The site on this DUF3168 domain-containing protein from Pumilibacteraceae posed a mixed chemical problem. Tyrosines, prolines and aliphatic side chains lay among acidic and basic groups, so a binder had to cover nonpolar surface while accommodating charges of both signs.

Target sequence: MKDICQAVYEYLCSRKEITARVKDRIYPIILPQSAPLPAIVYAPVLANYDSALQGDTGYVRQTVQFVSHDTTYKKTRELSRLIKKALQDYKGDMCGLNIQAVFIKSDYEYNGNTALKFDTEEYMSSIEFEIHFNEK

Starting nanobody (VHH): QVQLQESGGGLVQAGGSLRLSCVASGRTLEDYADVWFRQAPGKERKFVAAIFGELIIYAESVKGRFTISRDNAKNTVHLQMNSLKPEDTAVYYCHSADKNGDEDYWGKGTQVTVSS

In silico complex, binder last:
């Protein structure tokens, strides 16, 4: 069974509007030290399985967080908007998974005010999506 | 103090296999995300594969050829690399970050060279 995190990673890598900004800088879990910007980090938040239909149906509700990193607030929000546009209301095949629904759970921003991170100002914008899909 | 040490690199012919290991000391692997990166000369460090709990993710360029795994009893993360190509030539780095993202650590790297 293909993991939803692998699927969203591959899907974002296929989007020209996203790769024009970040190239292949789409990282799982945490932004590595000294990573060039702009970049996207993604991570699973929770895994839910729908078992209400007379047993395990293989229906999964997984929240995935996407954090956009860039050097200004505006660029960071623009990258998050591209992610939102690519994923919001998505339905159908995504890299071998059958996506049933995608809902935005949260959308918020952070100032990068620590001098230790890349020795420059960094801005972050976070979107969480609840993705509903069937496991094979 | 967390320390990571990679091993298993070397010279191999195209189509061959190598198994990399990353031994962690100073913590248990269960609470950390472990990631392999690689860096070719003159290029930026690139994601290869990650393992965190049951989550496993591969870069598209290695999917189907590389397998990441954990041995929690030995605090070791492995990268089995099959069907190696010259473009896989790089220094491979082990990276570990705690589940809260507060700390991250790098190994010193191990050279993998794939000859045509």
């Amino acid at each position: 069974m293909k993991d939803i995190c692998q699927a969203v990673y591959e899907y974002l890598c296929s989007r020209k509007e996203i790769t024009a900004r970040v190239k292949d800088r789409i990282y799982p879990i945490i932004l590595p030290q000294s990573a060039p910007l702009p970049a996207i980090v993604y991570a699973p938040v929770l895994a839910n399985y729908d078992s209400a239909l007379q047993g395990d149906t293989g229906y999964v509700r997984q929240t995935v967080q996407f954090v956009s990193h860039d050097t200004t607030y505006k660029k960071t929000r623009e990258l998050s908007r591209l992610i939102k546009k690519a994923l919001q209301d998505y339905k159908g095949d995504m890299c071998g998974l059958n996506i049933q629904a995608v809902f935005i759970k949260s959308d918020y921003e952070y100032n990068g005010n620590t001098a230790l991170k890349f020795d420059t100002e960094e801005y972050m914008s976070s979107i969480e999506f609840e993705i509903h899909f069937n496991e094979k | 103090q967390v320390q990571l040490q990679e091993s298993g690199g070397g010279l191999v012919q195209a189509g061959g296999s190598l198994r990399l290991s990353c031994v962690a000391s100073g913590r248990t692997l269960e609470d950390y995300a472990d990631v392999w990166f690689r860096q070719a000369p003159g290029k930026e460090r690139k994601f290869v594969a990650a393992i965190f709990g049951e989550l496993i993710i591969y870069a598209e360029s290695v999917k189907g050829r590389f397998t990441i795994s954990r041995d929690n009893a030995k605090n070791t993360v492995h990268l089995q690399m099959n069907s190696l190509k010259p473009e896989d030539t790089a220094v491979y780095y082990c990276h570990s970050a705690d589940k809260n993202g507060d700390e991250d650590y790098w190994g010193k790297g191990t050279q993998v060279t794939v000859s045509s």

All structures and changes in binding were predictions, not measurements. Each design made one swap in the reference, meaning the best binder so far. Residues are numbered sequentially along each chain, not by an antibody scheme.

## Design 1: His52

The first swap put histidine in place of Phe52, a CDR2 residue that rested against the target's Ile29. The predicted hold on the target was looser. The variant could not be placed reliably, leaving only the inference that a smaller, more polar ring suited this nonpolar spot less well. Phe52 stayed.

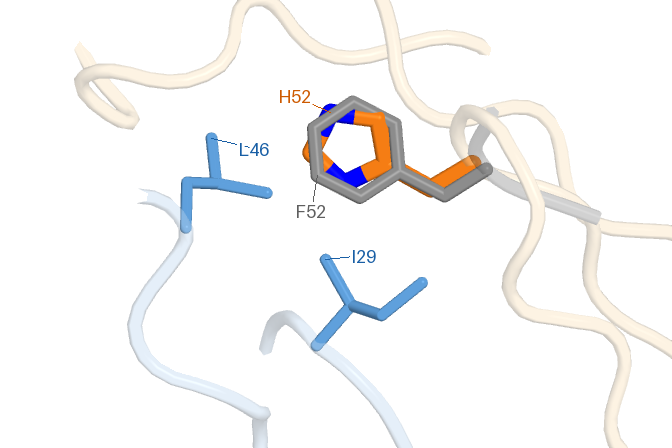
Histidine (orange) in place of Phe52 (gray), with target residues Ile29 and Leu46 in blue. Here and below, any dashes link polar atoms that lie close in one sampled model; only those that persist from model to model count as bonds in the text.

## Design 2: Arg59

Arginine went in place of Ala59, which only grazed the target's Tyr9. The prediction was a far better binder, and it became the reference. Arg59 formed a salt bridge with the target's Asp24, and binder Leu55 gained contact with target Ile29. The long, positive side chain probably helped by reaching a charge that alanine could not.

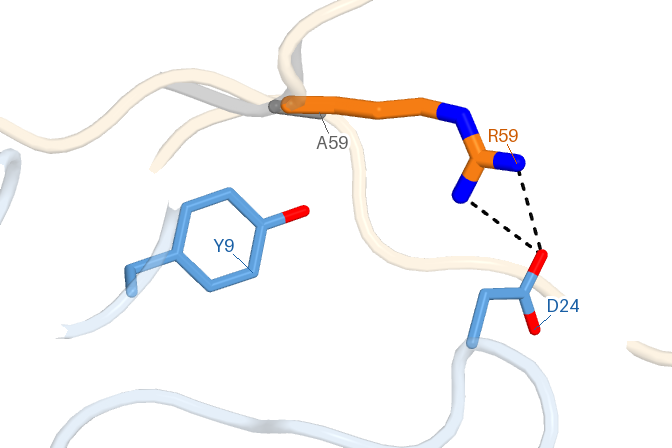
Arginine in place of Ala59, with target Tyr9 and Asp24.

## Design 3: Trp52

Next came tryptophan in place of Phe52, which in this reference only brushed the target's Ile29 and Leu46. In this binder, the swap boosted predicted binding and was kept. Trp52 settled against both residues, suggesting that its larger ring system spanned a gap that phenylalanine had left.

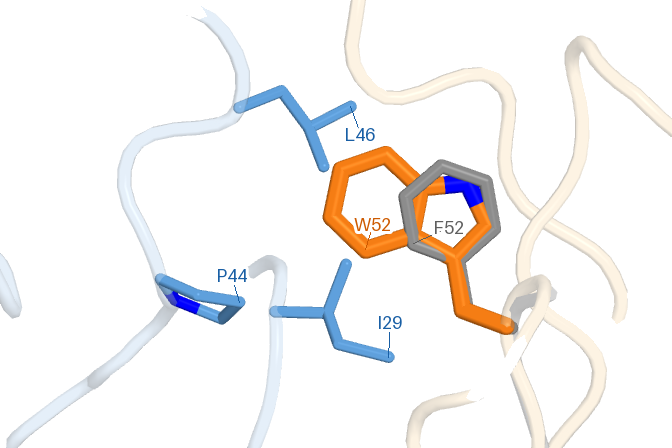
Tryptophan in place of Phe52, with target Ile29, Pro44 and Leu46.

## Design 4: Leu33

In CDR1, leucine went in place of Ala33, which touched the target's Ile29. This variant was predicted to bind better and became the reference. Leu33 reached target Ile30 as well as Ile29. The added nonpolar contact apparently outweighed one lost between binder Ala50 and target Pro28.

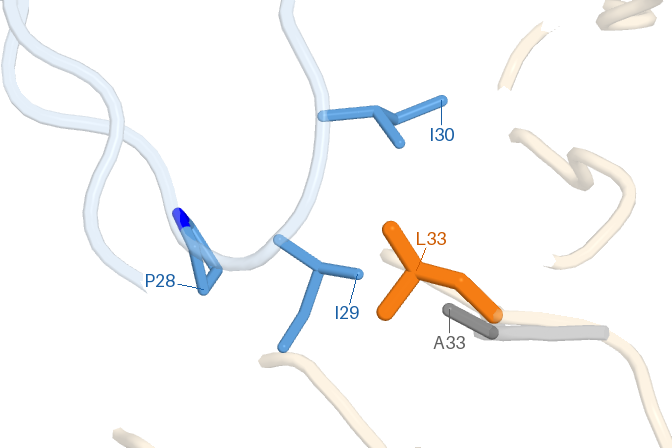
Leucine in place of Ala33, with target Pro28, Ile29 and Ile30.

## Design 5: Ile55

Isoleucine was tried in place of Leu55, which lay against the target's Lys2, Cys5 and Pro44. The modelled hold was about as tight as before, so Leu55 stayed. Ile55 kept only the Cys5 contact, while binder Ile57 picked up target Pro28. Preserving a hydrophobic side chain of the same size may have been enough.

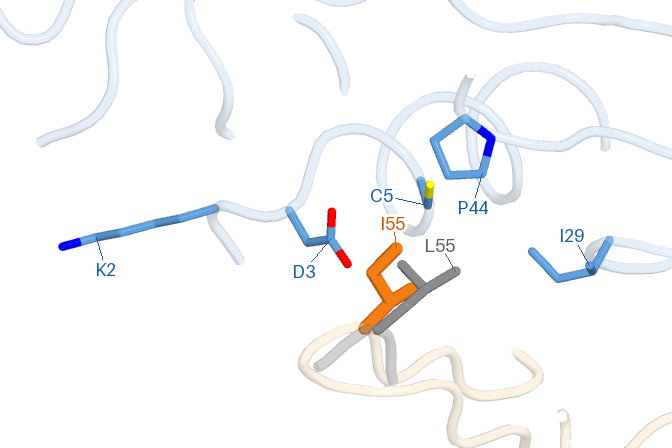
Isoleucine in place of Leu55, with target Lys2, Cys5 and Pro44.

## Design 6: Leu53

This design put leucine in place of Gly53, which had no consistent contact with the target. The change was computed to be roughly neutral and was not kept. Leu53 merely skimmed target Leu46, probably burying little surface. Elsewhere, binder Ile57 met target Gln6, and binder Glu44 approached the similarly charged target Asp24.

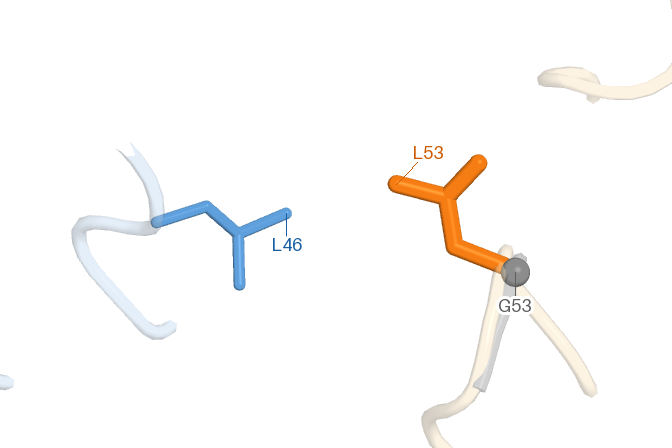
Leucine in place of Gly53, with target Leu46.

## Design 7: Trp58

Tryptophan went in place of Tyr58, whose backbone formed a hydrogen bond with the target's Gln6. Here the swap reduced predicted binding and was dropped. The bond survived, and both Trp58 and Ile57 leaned on Gln6. However, binder Trp52 lost target Leu46, while binder Lys63 left Gln6 and neared the target's positive Lys2. The bulky ring may have disturbed its neighbours.

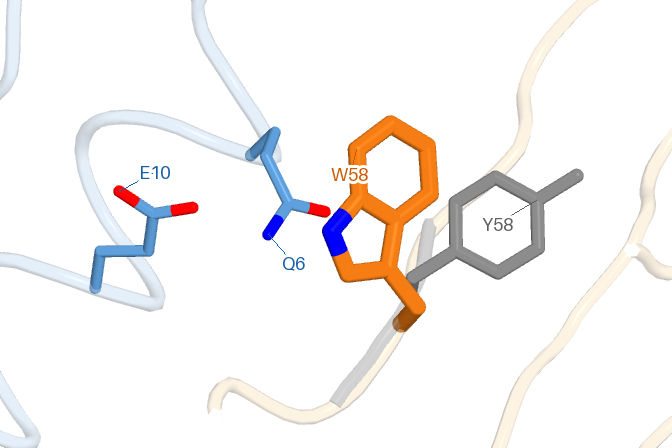
Tryptophan in place of Tyr58, with target Gln6 and Glu10.

## Design 8: Ile58

Isoleucine in place of Tyr58 removed the ring from the residue bonded to target Gln6. The variant was expected to bind much like the reference, which stood. The hydrogen bond persisted, plausibly because a backbone bond needs no particular side chain. Small shifts elsewhere, including binder Ile57 meeting Gln6, brought no clear net gain.

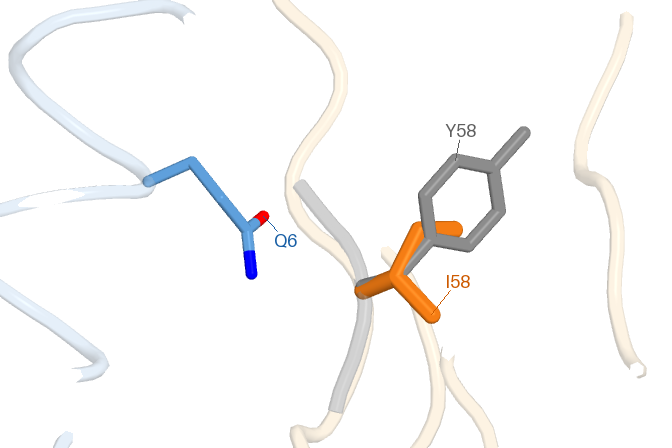
Isoleucine in place of Tyr58, with target Gln6.

## Design 9: Thr59

Threonine was put in place of Arg59, a salt-bridge partner of the target's Asp24. The predicted hold loosened, and Arg59 stayed. Thr59 hydrogen-bonded to target Tyr9 instead, while binder Glu44 neared Asp24 and binder Ile57 lost target Tyr42. A short, neutral side chain seemed a poor substitute for the charge pair.

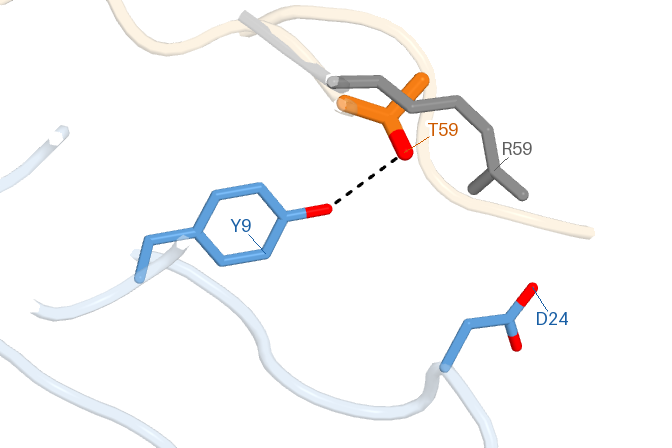
Threonine in place of Arg59, with target Tyr9 and Asp24.

## Design 10: Phe58

Phenylalanine in place of Tyr58 took the hydroxyl off a residue that held target Gln6 through its backbone. The prediction was an essentially neutral change, so tyrosine remained. The contacts were unchanged, suggesting that the hydroxyl contributed little to the interface.

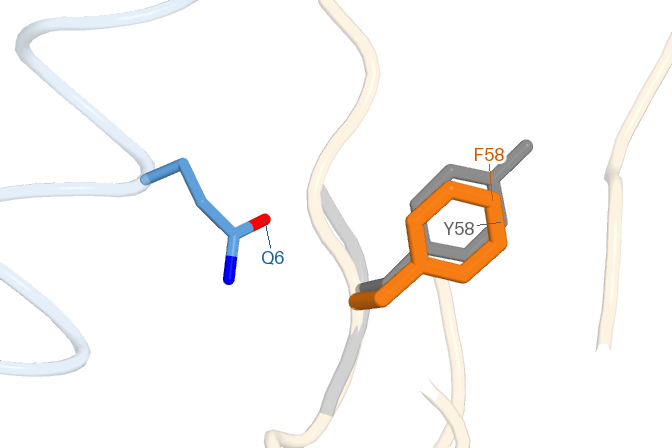
Phenylalanine in place of Tyr58, with target Gln6.

## Design 11: Gln97

In CDR3, glutamine went in place of Ala97, which sat against the target's Ile30. The swap reduced modelled binding and was set aside. Gln97 kept that contact and added a hydrogen bond to the backbone of target Leu31, so the contacts did not explain the loss. Stripping water from the amide may have cost more than the bond repaid.

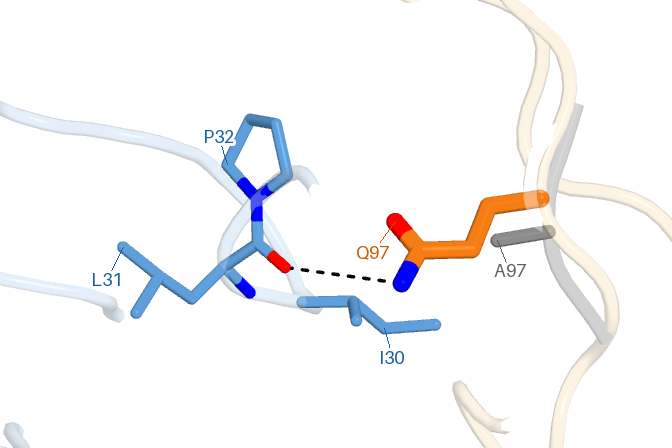
Glutamine in place of Ala97, with target Ile30, Leu31 and Pro32.

## Design 12: Ser57

Serine was tried in place of Ile57, a CDR2 residue nestled among the target's Cys5, Tyr9 and Tyr42. This variant was predicted to bind far worse, and Ile57 stayed. No dependable model of the complex emerged, so the new contacts were unknown. A small, polar serine presumably could not fill the hydrophobic space that isoleucine had occupied.

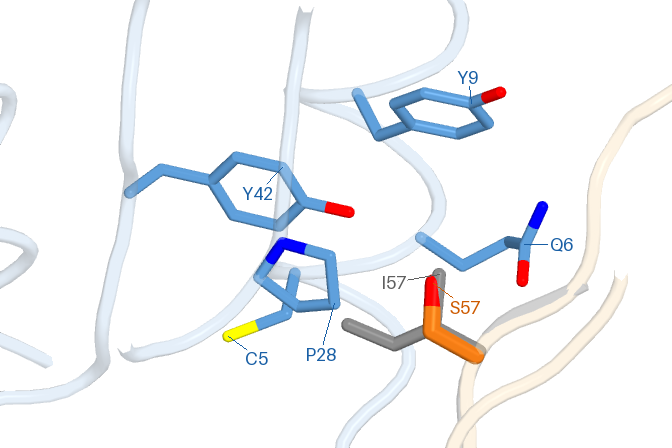
Serine in place of Ile57, overlaid on the reference's pose, with target Cys5, Tyr9 and Tyr42.

## Design 13: Thr56

Threonine went in place of Ile56, which made only glancing contact with the target's Gln6. The computed hold was neither clearly tighter nor looser, and the reference stood. Thr56 touched Gln6 just as lightly, so the position probably lay too far out for added polarity to matter.

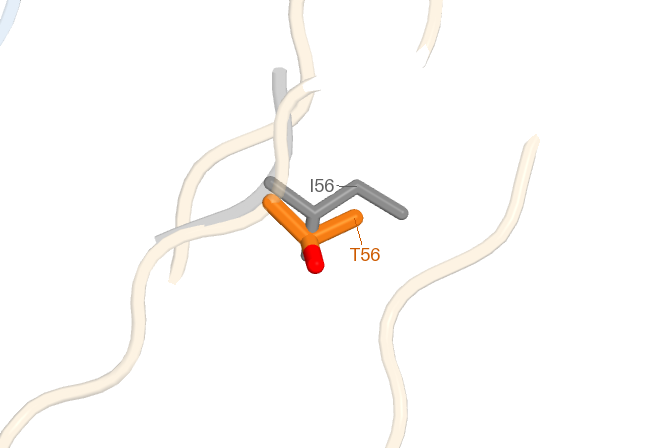
Threonine in place of Ile56, with no target residue near enough to draw.

## Design 14: Thr55

This design carried threonine in place of Leu55, the neighbour of target Lys2, Cys5 and Pro44. It was predicted to be a worse binder and was dropped. Thr55 retained only Cys5, and binder Ile57 gained target Pro28. Isoleucine had shown the same pattern without a penalty, which pointed to threonine's smaller size or polarity, although binder Glu44 also drew near target Asp24.

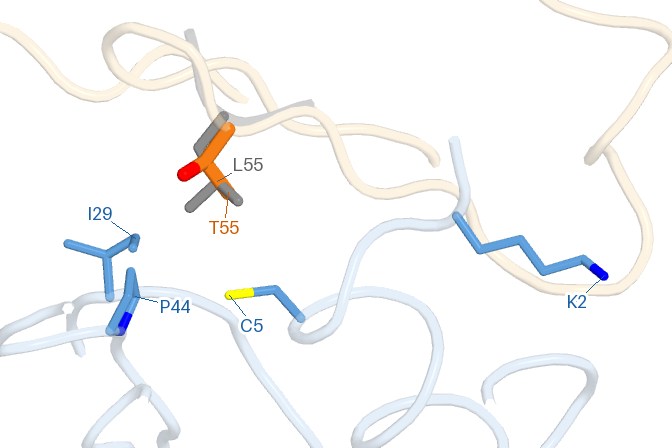
Threonine in place of Leu55, with target Lys2, Cys5 and Pro44.

## Design 15: Asp55

Aspartate in place of Leu55 brought a negative charge to the position touching target Lys2, Cys5 and Pro44. The swap sharply reduced predicted binding, and Leu55 stayed. Asp55 lost those contacts and sat near the target's Asp3, while binder Trp52 lost target Leu46. Charge repulsion probably compounded the loss of nonpolar packing.

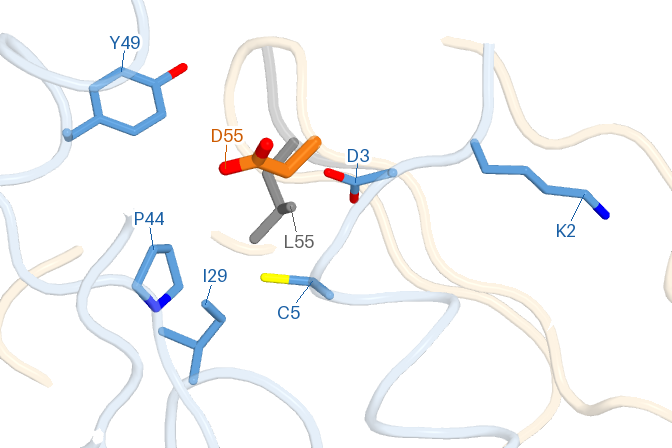
Aspartate in place of Leu55, with target Lys2, Asp3, Cys5 and Pro44.

## What the predictions favored

The best overall was design 4, which carried Leu33, Trp52 and Arg59. It was predicted to bind far better than the starting nanobody, with a confidently modelled interface.

Final sequence: QVQLQESGGGLVQAGGSLRLSCVASGRTLEDYLDVWFRQAPGKERKFVAAIWGELIIYRESVKGRFTISRDNAKNTVHLQMNSLKPEDTAVYYCHSADKNGDEDYWGKGTQVTVSS

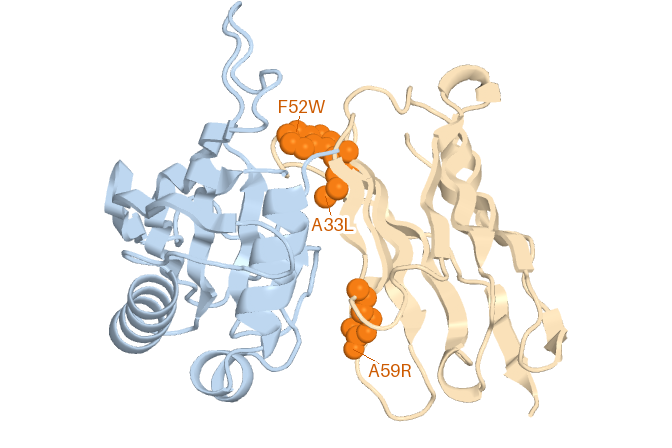
The final complex, with the target pale blue, the binder pale orange and the changed side chains as orange spheres.

The predictions favored nonpolar bulk where it reached the target: leucine at binder position 33 against Ile29 and Ile30, tryptophan at 52 against Ile29 and Leu46, leucine or isoleucine at 55 beside Cys5, and isoleucine at 57 among Cys5, Tyr9 and Tyr42. The largest predicted gain came from pairing Arg59 with the target's Asp24.

Around these, the binder's framework residues Phe37, Phe47 and Trp106 covered target tyrosines and prolines. Its Glu44, Lys46, Lys63 and Asp104 formed salt bridges with target Arg25, Asp24, Glu10 and Lys117, respectively. None of these positions was varied, so their preferences remained untested.

Binder positions 53 and 56 tolerated the swaps tried, and 58 accepted phenylalanine or isoleucine but not tryptophan. The predictions disfavored histidine at 52, threonine at 55 or 59, and glutamine at 97, even where a new hydrogen bond formed. Above all, they favored keeping 55 and 57 hydrophobic, with no acid near the target's Asp3.